# Antibody Fv design against a Spirochaetaceae ferredoxin-type protein

The target is a 2Fe-2S ferredoxin-type domain-containing protein from Spirochaetaceae.

Target sequence (residues cited without a prefix): MLIEFVLNDEPTSVEVPAYKRLADVLREGFNLTGLRSACGKGYCGLCTVVLNEELVYSCMIPVFQIRGKSVQTIEGYAETEGFNDVFEGFKEAGVHLCDYCAPTRTLTTGILLDRYVRPDARQIEEILSSVKCNCTPYETLKKGILLTSQIRQKRLKS

Starting Fv (heavy chain H: and light chain L:, each numbered sequentially): VH: EVHLLESGGNLVQPGGSLRLSCAASGFVSPYSAMSWVRQAPGKGLEWVSGVNGIGGSTDYADAVKGRFTITRDNSKNTLYLQMNSLRAEDTAIYYCAKLKYRGRGLNLDSWGQGTLVTVSS VL: DIQMTQSPSSLSASVGDRVTITCQASQDINIFLAWYQQKPGKAPELRIYDASTLLTGVPSRFSGSGSGTDFTFTISSLQPEDIATYYCQQNKNPPLTFGPGTKVDIK

This is the structural model for those sequences.
């Protein structure tokens, strides 16, 4: 099946079986290894990408569902000023991420703040719980998100 | 528009050491992948080393592995190449490049003007 | 490591001629191939990525094709400003190796 979509702001296509997992297509067909593959069953969240502005577990998305849609991975997000806000906020908060969770924690924080520049406690908790990784204390990550929010508010104001 | 400026190229004796710097100006994400590419006089391009922007992993061409070390200082927006145990065949113009994700891969999107390293006795 | 070869090593052609450069990878690189143009005394510049996709602003006389191990770069009507050395590069796996280059001159 030929599937046309937008990947990291670039129109593209891929010919694969319709039910192939999006995570496998992105890693194997597009060499996008910033998304991690650990559990393969929608549990750990390390495969998270953006599909039409929504965070999804790419290991749970059959590739036919992306037809005509936009997919964004950490590789594309890393080129944005929004990403830089997250990097600076995490640095200021003392957030130290391992190689496995760093892309996902960064992407999910960035997308949360794209939607809610001043997120409430429930919105922060939902984003943090969407990824199962114990490399960084929960309160430090929460501090990182809140500092990123302040940095982004200041950047958007100017 | 990203501007890259290499410095630190010099004349050194075989076995010597040298550190190259690449100062970046303009928007460069701290997760942007960056590379060093060299070109011996009258010869083709040779990829030397790179740092992956995501996860911070590094890679090296076989010819320089164990002798060269790539590092990045995001606070100074600067890429470094520490070159040890230099040999005559390391004589080249060394380019700094910023990679950008386009289509399916990372491409050497922005290049500096290069700095000349000469290794001779 | 993935080795890249190019053919020819150099060529001369007249303005308006069709120019063809080939590139071969030592193993399957899918479409993870880019073409760079280096004008004399200048740093290289990206022209084609994903084997066949022109970077925005690149003239339509440039084209690329191929997948797997065999790739072709074509200038349909050579212009004086196209005098340069052209390099293919695989970007599937580090080290991100270049071909040896093809020097293009005007007769």
């Amino acid at each position: 099946m030929l599937i046309e979509f937008v990947l990291n702001d670039e129109p593209t296509s891929v010919e694969v079986p319709a039910y192939k997992r999006l995570a496998d297509v992105l890693r194997e067909g597009f060499n996008l290894t910033g998304l991690r593959s650990a559990c393969g069953k929608g549990y750990c969240g390390l495969c998270t990408v953006v599909l039409n502005e929504e965070l999804v577990y790419s290991c749970m998305i059959p590739v036919f569902q992306i037809r005509g849609k936009s997919v964004q991975t950490i590789e594309g997000y890393a080129e944005t000023e929004g990403f830089n806000d997250v990097f600076e906020g995490f640095k200021e908060a003392g957030v130290h991420l391992c190689d496995y969770c760093a892309p996902t924690r960064t992407l999910t924080t960035g997308i949360l703040l794209d939607r809610y520049v001043r997120p409430d406690a429930r919105q922060i908790e939902e984003i943090l719980s969407s990824v199962k990784c114990n490399c960084t204390p929960y309160e430090t990550l929460k501090k990182g998100i809140l500092l990123t929010s302040q940095i982004r508010q200041k950047r958007l104001k100017s | 528009e990203v501007h890259l400026l290499e410095s630190g190229g010099n004349l050194v004796q075989p076995g010597g050491s040298l550190r190259l710097s690449c100062a970046a100006s303009g928007f460069v994400s701290p997760y942007s992948a960056m590379s060093w590419v060299r070109q011996a006089p009258g010869k083709g391009l040779e990829w030397v080393s790179g740092v992956n922007g995501i996860g911070g992993s590094t890679d090296y061409a076989d010819a320089v592995k164990g002798r060269f070390t790539i590092t990045r200082d995001n606070s100074k927006n600067t890429l470094y190449l520490q070159m040890n145990s230099l040999r005559a065949e390391d004589t080249a113009i060394y380019y700094c490049a910023k990679l950008k994700y386009r289509g399916r891969g990372l491409n050497l999107d922005s290049w500096g003007q290069g700095t000349l390293v000469t290794v001779s006795s | 490591d993935i080795q890249m070869t190019q053919s020819p090593s150099s060529l001369s052609a007249s303005v308006g001629d069709r120019v063809t450069i080939t590139c071969q990878a030592s193993q399957d690189i899918n479409i993870f191939l880019a073409w760079y143009q280096q004008k004399p005394g200048k740093a290289p510049e990206l022209r084609i990525y994903d084997a066949s996709t022109l970077l925005t602003g690149v003239p339509s006389r440039f084209s690329g094709s191929g997948s797997g191990t065999d790739f072709t770069f074509t200038i349909s009507s050579l212009q004086p400003e196209d005098i340069a050395t052209y390099y293919c590069q695989q970007n599937k796996n580090p080290p991100l190796t270049f071909g040896p280059g093809t020097k293009v001159d005007i007769k």

All structures and binding effects here are predictions from modelled interfaces, not measurements.

## H:Y31D

H:Y31, in CDR-H1, rests against F83 and F87, two helical residues of the target. In our computational screen, H:Y31D is predicted to weaken binding greatly, and the starting Fv remains the working design. The variant has no reliable pose, so its contacts are unknown. A short, charged aspartate is probably a poor substitute for an aromatic ring beside two phenylalanines.

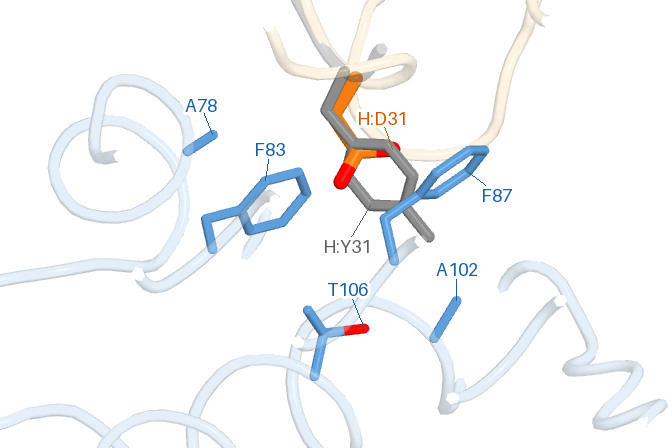
H:Y31D overlaid on the earlier pose near target F83 and F87, with the old side chain gray, the new one orange and target residues blue. These views use one predicted model apiece and draw its polar contacts as dashes; the text follows the consensus of the predictions, so the two can differ.

## H:Y101H

H:Y101, in CDR-H3, hydrogen-bonds to the backbone of F30 and lies against L32 and E75. The H:Y101H mutant should bind the target far more avidly, by prediction, and becomes the working design.

Histidine keeps the F30 bond and the L32 contact but leaves E75. Elsewhere, H:S32 gains a hydrogen bond to E79, H:S29 meets A78, and H:Y31 trades F87 for I74, while H:F27 loses E81 and H:I54 loses I74. The smaller ring may let the heavy-chain loops settle into a better fit.

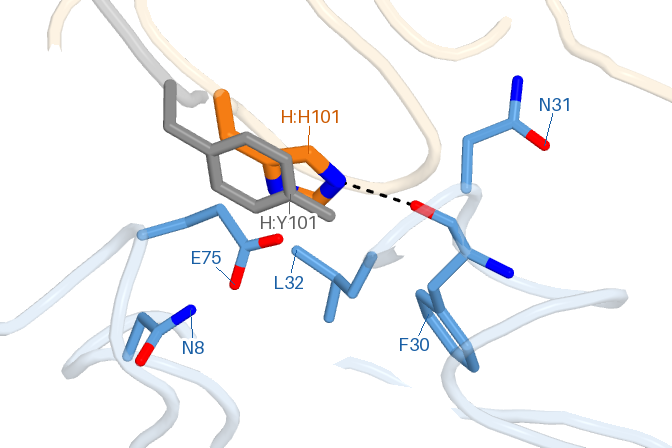
H:Y101H beside target F30, N31, L32 and E75.

## H:I54L/H:G55V/H:H101Y

In CDR-H2, H:I54 contacts G34, E75 and P103, and H:G55 only grazes R36 and D99. H:H101 holds F30 and L32. Changing all three seems to diminish predicted affinity, so the working design stands.

H:L54 adds I74 and a backbone hydrogen bond to R36, while H:V55 makes little contact. H:Y101 bonds to the backbone of N31 instead of F30, and the bond from H:S32 to E79 disappears. Tyrosine is a plausible culprit, since this reverses the previous substitution.

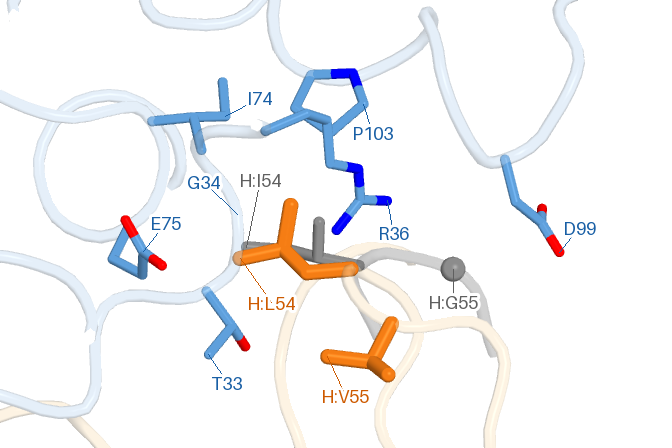
H:I54L and H:G55V near target T33, G34, R36, I74, E75 and P103.

## H:I54L/H:G55V

The same CDR-H2 pair, at the positions facing G34, E75, P103 and R36, now appears with H:H101 retained. The model expects binding to hold roughly steady, and neither substitution is kept.

H:L54 again reaches I74 and R36, and H:V55 sits against T33. In CDR-H1, new contacts with F83 and A102 come with the loss of others to A78, E79 and T80, so the changes may cancel. The comparison points to H:H101Y as the cost in the preceding variant.

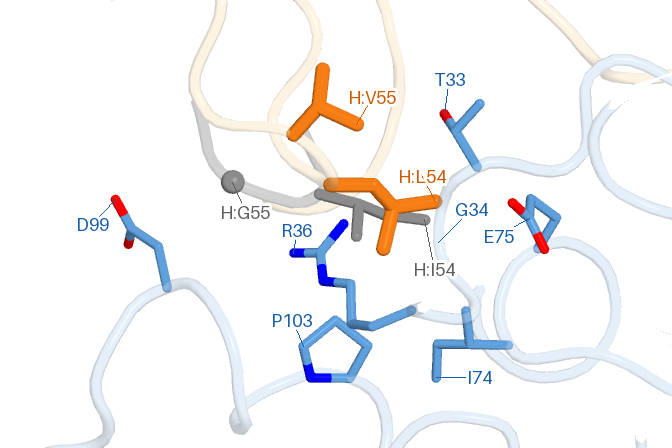
H:I54L and H:G55V with target T33, G34, R36, I74, E75 and P103.

## H:I54L/L:I31L

H:I54 lies against G34, E75 and P103, whereas L:I31, in CDR-L1, has no stable contact with the target. This pair is predicted to strengthen binding, and both substitutions enter the working design.

H:L54 adds I74, and L:L31 stays out of contact. H:Y31 gains a hydrogen bond to T106 and H:R102 a salt bridge to E10, while H:R104 loses its bond to the G29 backbone. Leucine branches farther from the backbone than isoleucine, which may help it reach I74. However, H:I54L was neutral alongside H:G55V, and neither substitution can be credited alone.

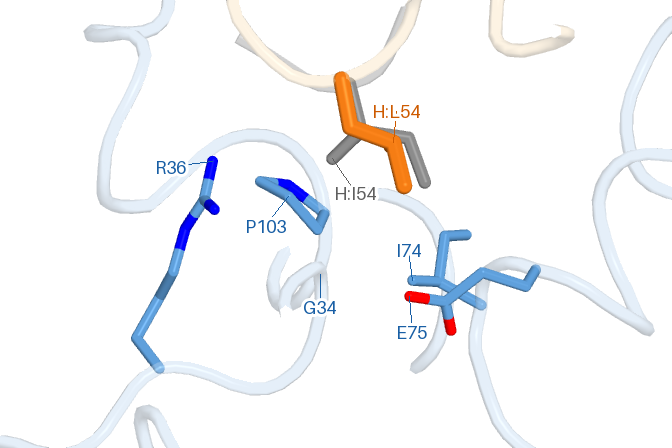
H:I54L among target G34, R36, I74, E75 and P103.

## H:S29Y/H:K98Y

H:S29 nestles against A78 and F83, and H:K98, in CDR-H3, forms a salt bridge with E79. The double mutant is expected to bind far less avidly than the working design and is dropped.

H:Y29 touches the same residues as serine, but H:Y98 hardly reaches E79. H:L54 loses I74 and E75, and the H:R102 bridge to E10 breaks. Removing the charge partner of E79 and crowding the helix with a large ring could both contribute.

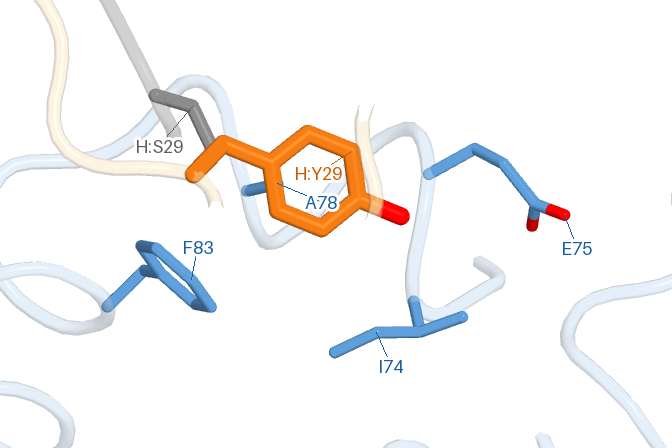
H:S29Y near target I74, E75, A78 and F83.

## L:F32M/L:D50N

L:F32, in CDR-L1, covers F30 and N31, while L:D50, in CDR-L2, only brushes T12. The pair seems to leave predicted affinity intact and is not carried forward.

Methionine keeps only a faint contact with N31, and asparagine has no lasting contact. The backbone hydrogen bond to N31 passes from L:K92 to H:R104. That exchange may compensate, or these light-chain contacts may simply contribute little.

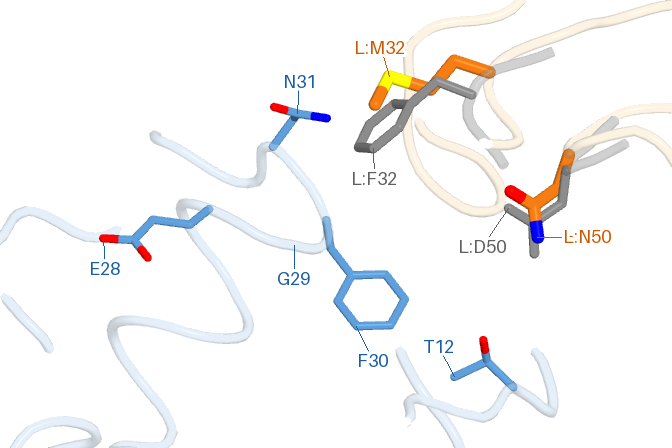
L:F32M and L:D50N near target T12, F30 and N31.

## H:Y31R/L:Y49L/L:N91S

H:Y31 contacts I74 and F83 and hydrogen-bonds to T106. The framework residue L:Y49 hydrogen-bonds to E10, and L:N91, in CDR-L3, grazes N31. For this triple substitution, the model expects binding to fall sharply, and the working design is unchanged.

H:R31 lies along F83 and F87 without the I74 and T106 contacts, L:L49 leaves E10, and L:S91 remains marginal. H:S29 and H:L54 also lose helix contacts. As with H:Y31D, a charge beside hydrophobic residues may be unfavorable, though the light-chain substitutions could share the cost.

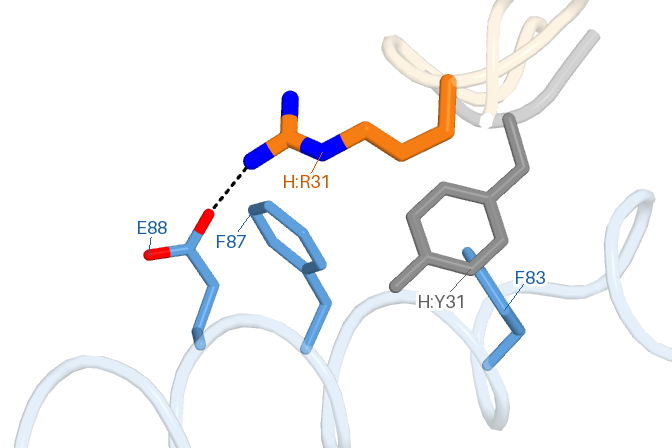
H:Y31R near target F83, F87 and E88, with the old binder overlaid on the new pose.

## H:F27Q/L:N91E

H:F27, in CDR-H1, rests on N84, and L:N91 makes only glancing contact with N31. Together these substitutions are predicted to weaken binding greatly, and neither is kept.

H:Q27 shifts to E79 and hydrogen-bonds to its backbone, while L:E91 still hardly meets N31. H:H101 loses its hold on F30, and H:S29 its packing against A78. The loss of a hydrophobic side chain or an unpaired new charge might disturb the loops, but this variant cannot separate the two.

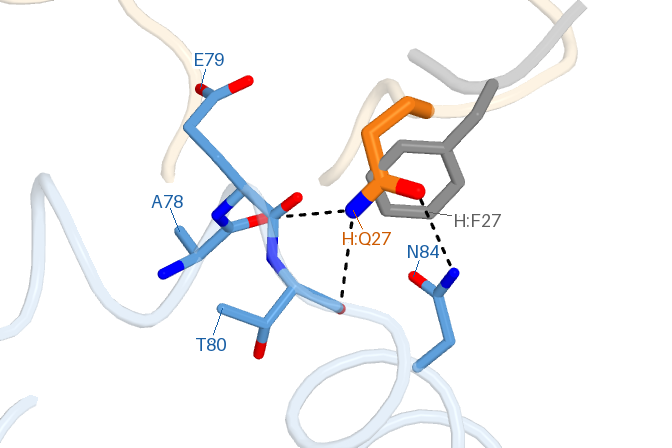
H:F27Q beside target A78, E79, T80 and N84.

## H:G55V/H:H101Y

H:G55 just reaches D99, while H:H101 contacts F30 and L32 and bonds to the F30 backbone. The modelled mutant should bind about as well as the working design, which stays in place.

H:V55 lightly touches T33 and R36. H:Y101 lies against L32 and E75 without the F30 bond. The contacts do not explain why this loss carries no apparent cost.

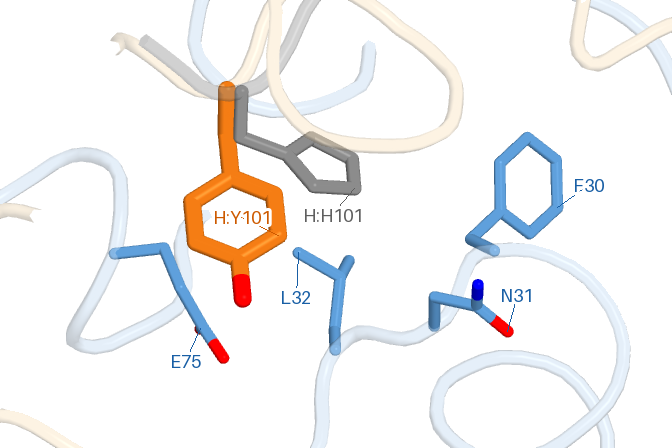
H:H101Y with target F30, N31, L32 and E75.

## H:H101Y

Here the histidine that holds F30 and L32 is the only residue replaced. H:H101Y seems to diminish predicted affinity, so histidine stays.

Tyrosine bonds to the backbones of both F30 and N31 and contacts L32 and E75, but no longer packs against F30. An extra hydrogen bond is thus no guarantee of improvement, and the smaller ring probably fits better. H:V55 may have offset the penalty in the preceding variant, although H:I54L/H:G55V/H:H101Y shows that it does not always do so.

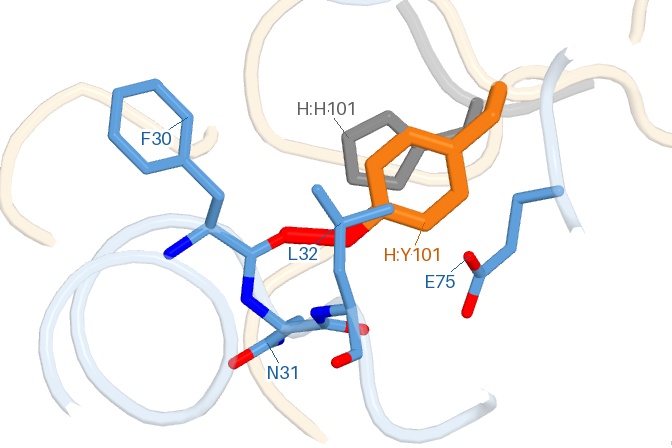
H:H101Y next to target F30, N31, L32 and E75.

## H:G53R/H:G55V/L:Y49F

In CDR-H2, H:G53 has no persistent target contact and H:G55 grazes D99. L:Y49 hydrogen-bonds to E10. For this combination, the model expects binding to rise, and all three substitutions join the working design.

H:R53 makes no stable contact, H:V55 sits on T33, and L:F49 lies against E10 without the hydroxyl bond. L:D50 gains a hydrogen bond to T12, H:H101 trades packing on F30 for E75, and H:Y31 loses its T106 bond. Replacing two glycines could stiffen CDR-H2, but no substitution is isolated as the cause.

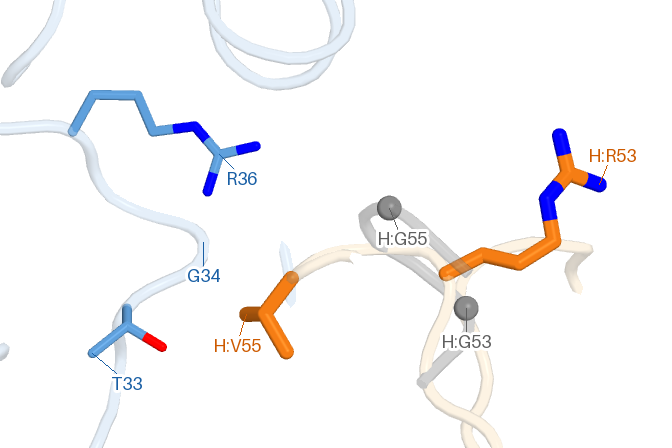
H:G53R and H:G55V near target T33, G34 and R36, with the old binder overlaid on the new pose.

## H:G103L

H:G103, in CDR-H3, lightly touches L7 and F30. H:G103L is predicted to leave binding essentially unchanged and is not adopted.

Leucine spreads over the strand residues L7, E10 and T12. H:R104 moves its hydrogen bond from the S13 backbone to that of G29, and L:D50 loses its bond to T12. The added packing appears to be offset by the polar contacts it displaces.

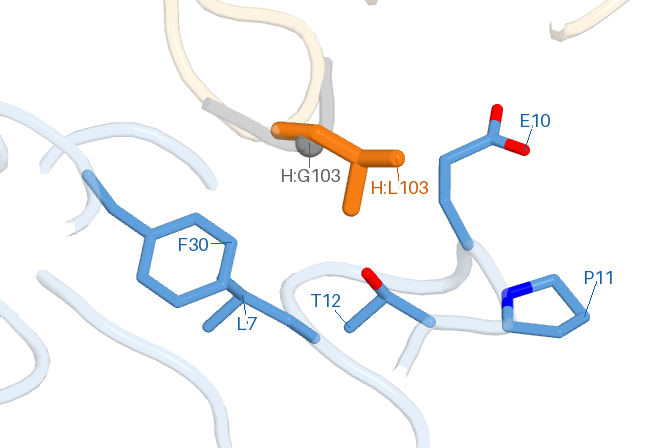
H:G103L near target L7, E10, P11, T12 and F30.

## H:F27L

H:F27 now lies against F83 and N84. The H:F27L mutant is expected to bind much as the working design does, and phenylalanine is retained.

Leucine moves over to E79, T80 and E81, while neighboring CDR-H1 residues give up contacts with A78, F83 and E79. The position apparently tolerates a hydrophobic side chain without a ring.

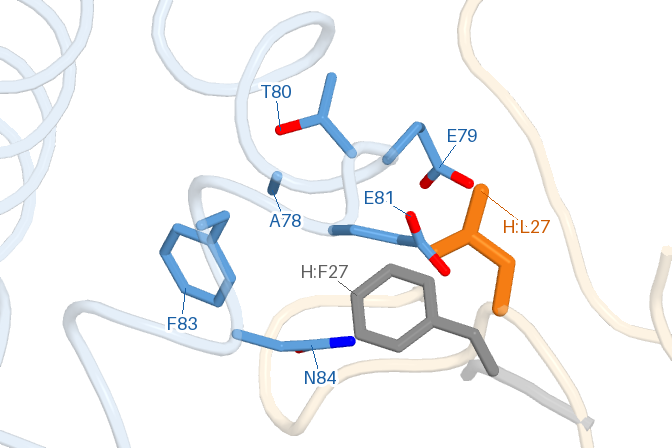
H:F27L beside target E79, T80, E81, F83 and N84.

## Final design

The best design overall carries H:G53R/H:I54L/H:G55V/H:Y101H/L:I31L/L:Y49F. It is predicted to bind far better than the starting Fv, with a confidently modelled interface.

Final sequence: VH: EVHLLESGGNLVQPGGSLRLSCAASGFVSPYSAMSWVRQAPGKGLEWVSGVNRLVGSTDYADAVKGRFTITRDNSKNTLYLQMNSLRAEDTAIYYCAKLKHRGRGLNLDSWGQGTLVTVSS VL: DIQMTQSPSSLSASVGDRVTITCQASQDINLFLAWYQQKPGKAPELRIFDASTLLTGVPSRFSGSGSGTDFTFTISSLQPEDIATYYCQQNKNPPLTFGPGTKVDIK

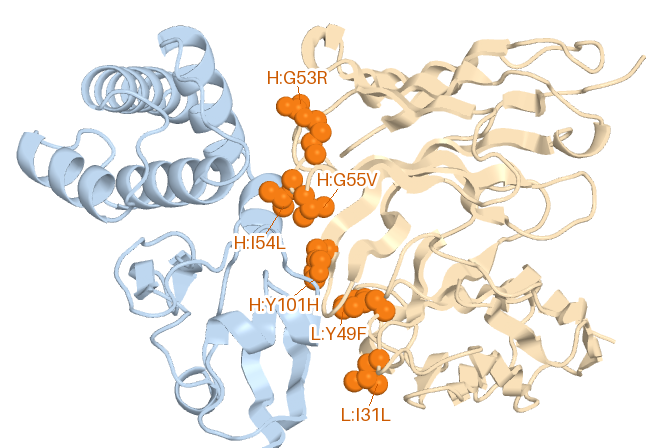
The final complex, with the target pale blue, the binder pale orange and the side chains that differ from the start shown as orange spheres.

## What the predictions favor

The clearest preferences are histidine over tyrosine at H:101, against L32 and the F30 backbone, and tyrosine over a charged residue at H:31, against I74, A78 and F83. The helical face is also covered by a hydrophobic H:27, a small H:S29 and H:P30. E79 is paired with the positive H:K98 and the polar H:S32. H:L54, on I74 and P103, and H:V55, on T33, supply aliphatic packing, although their benefit appears only in combinations.

On the target's strands, the favored design pairs E10 with H:R102 and L:F49, and hydrogen-bonds to T12 and the S13 backbone through L:D50 and H:R104. L:32, L:50 and H:103 appear tolerant of the replacements tried.

The predictions argue against charge at H:31, against tyrosines at H:29 and H:98 together, and against combining a polar H:27 with an acidic L:91. Added bulk or hydrogen bonds seem to offer little when they displace existing contacts.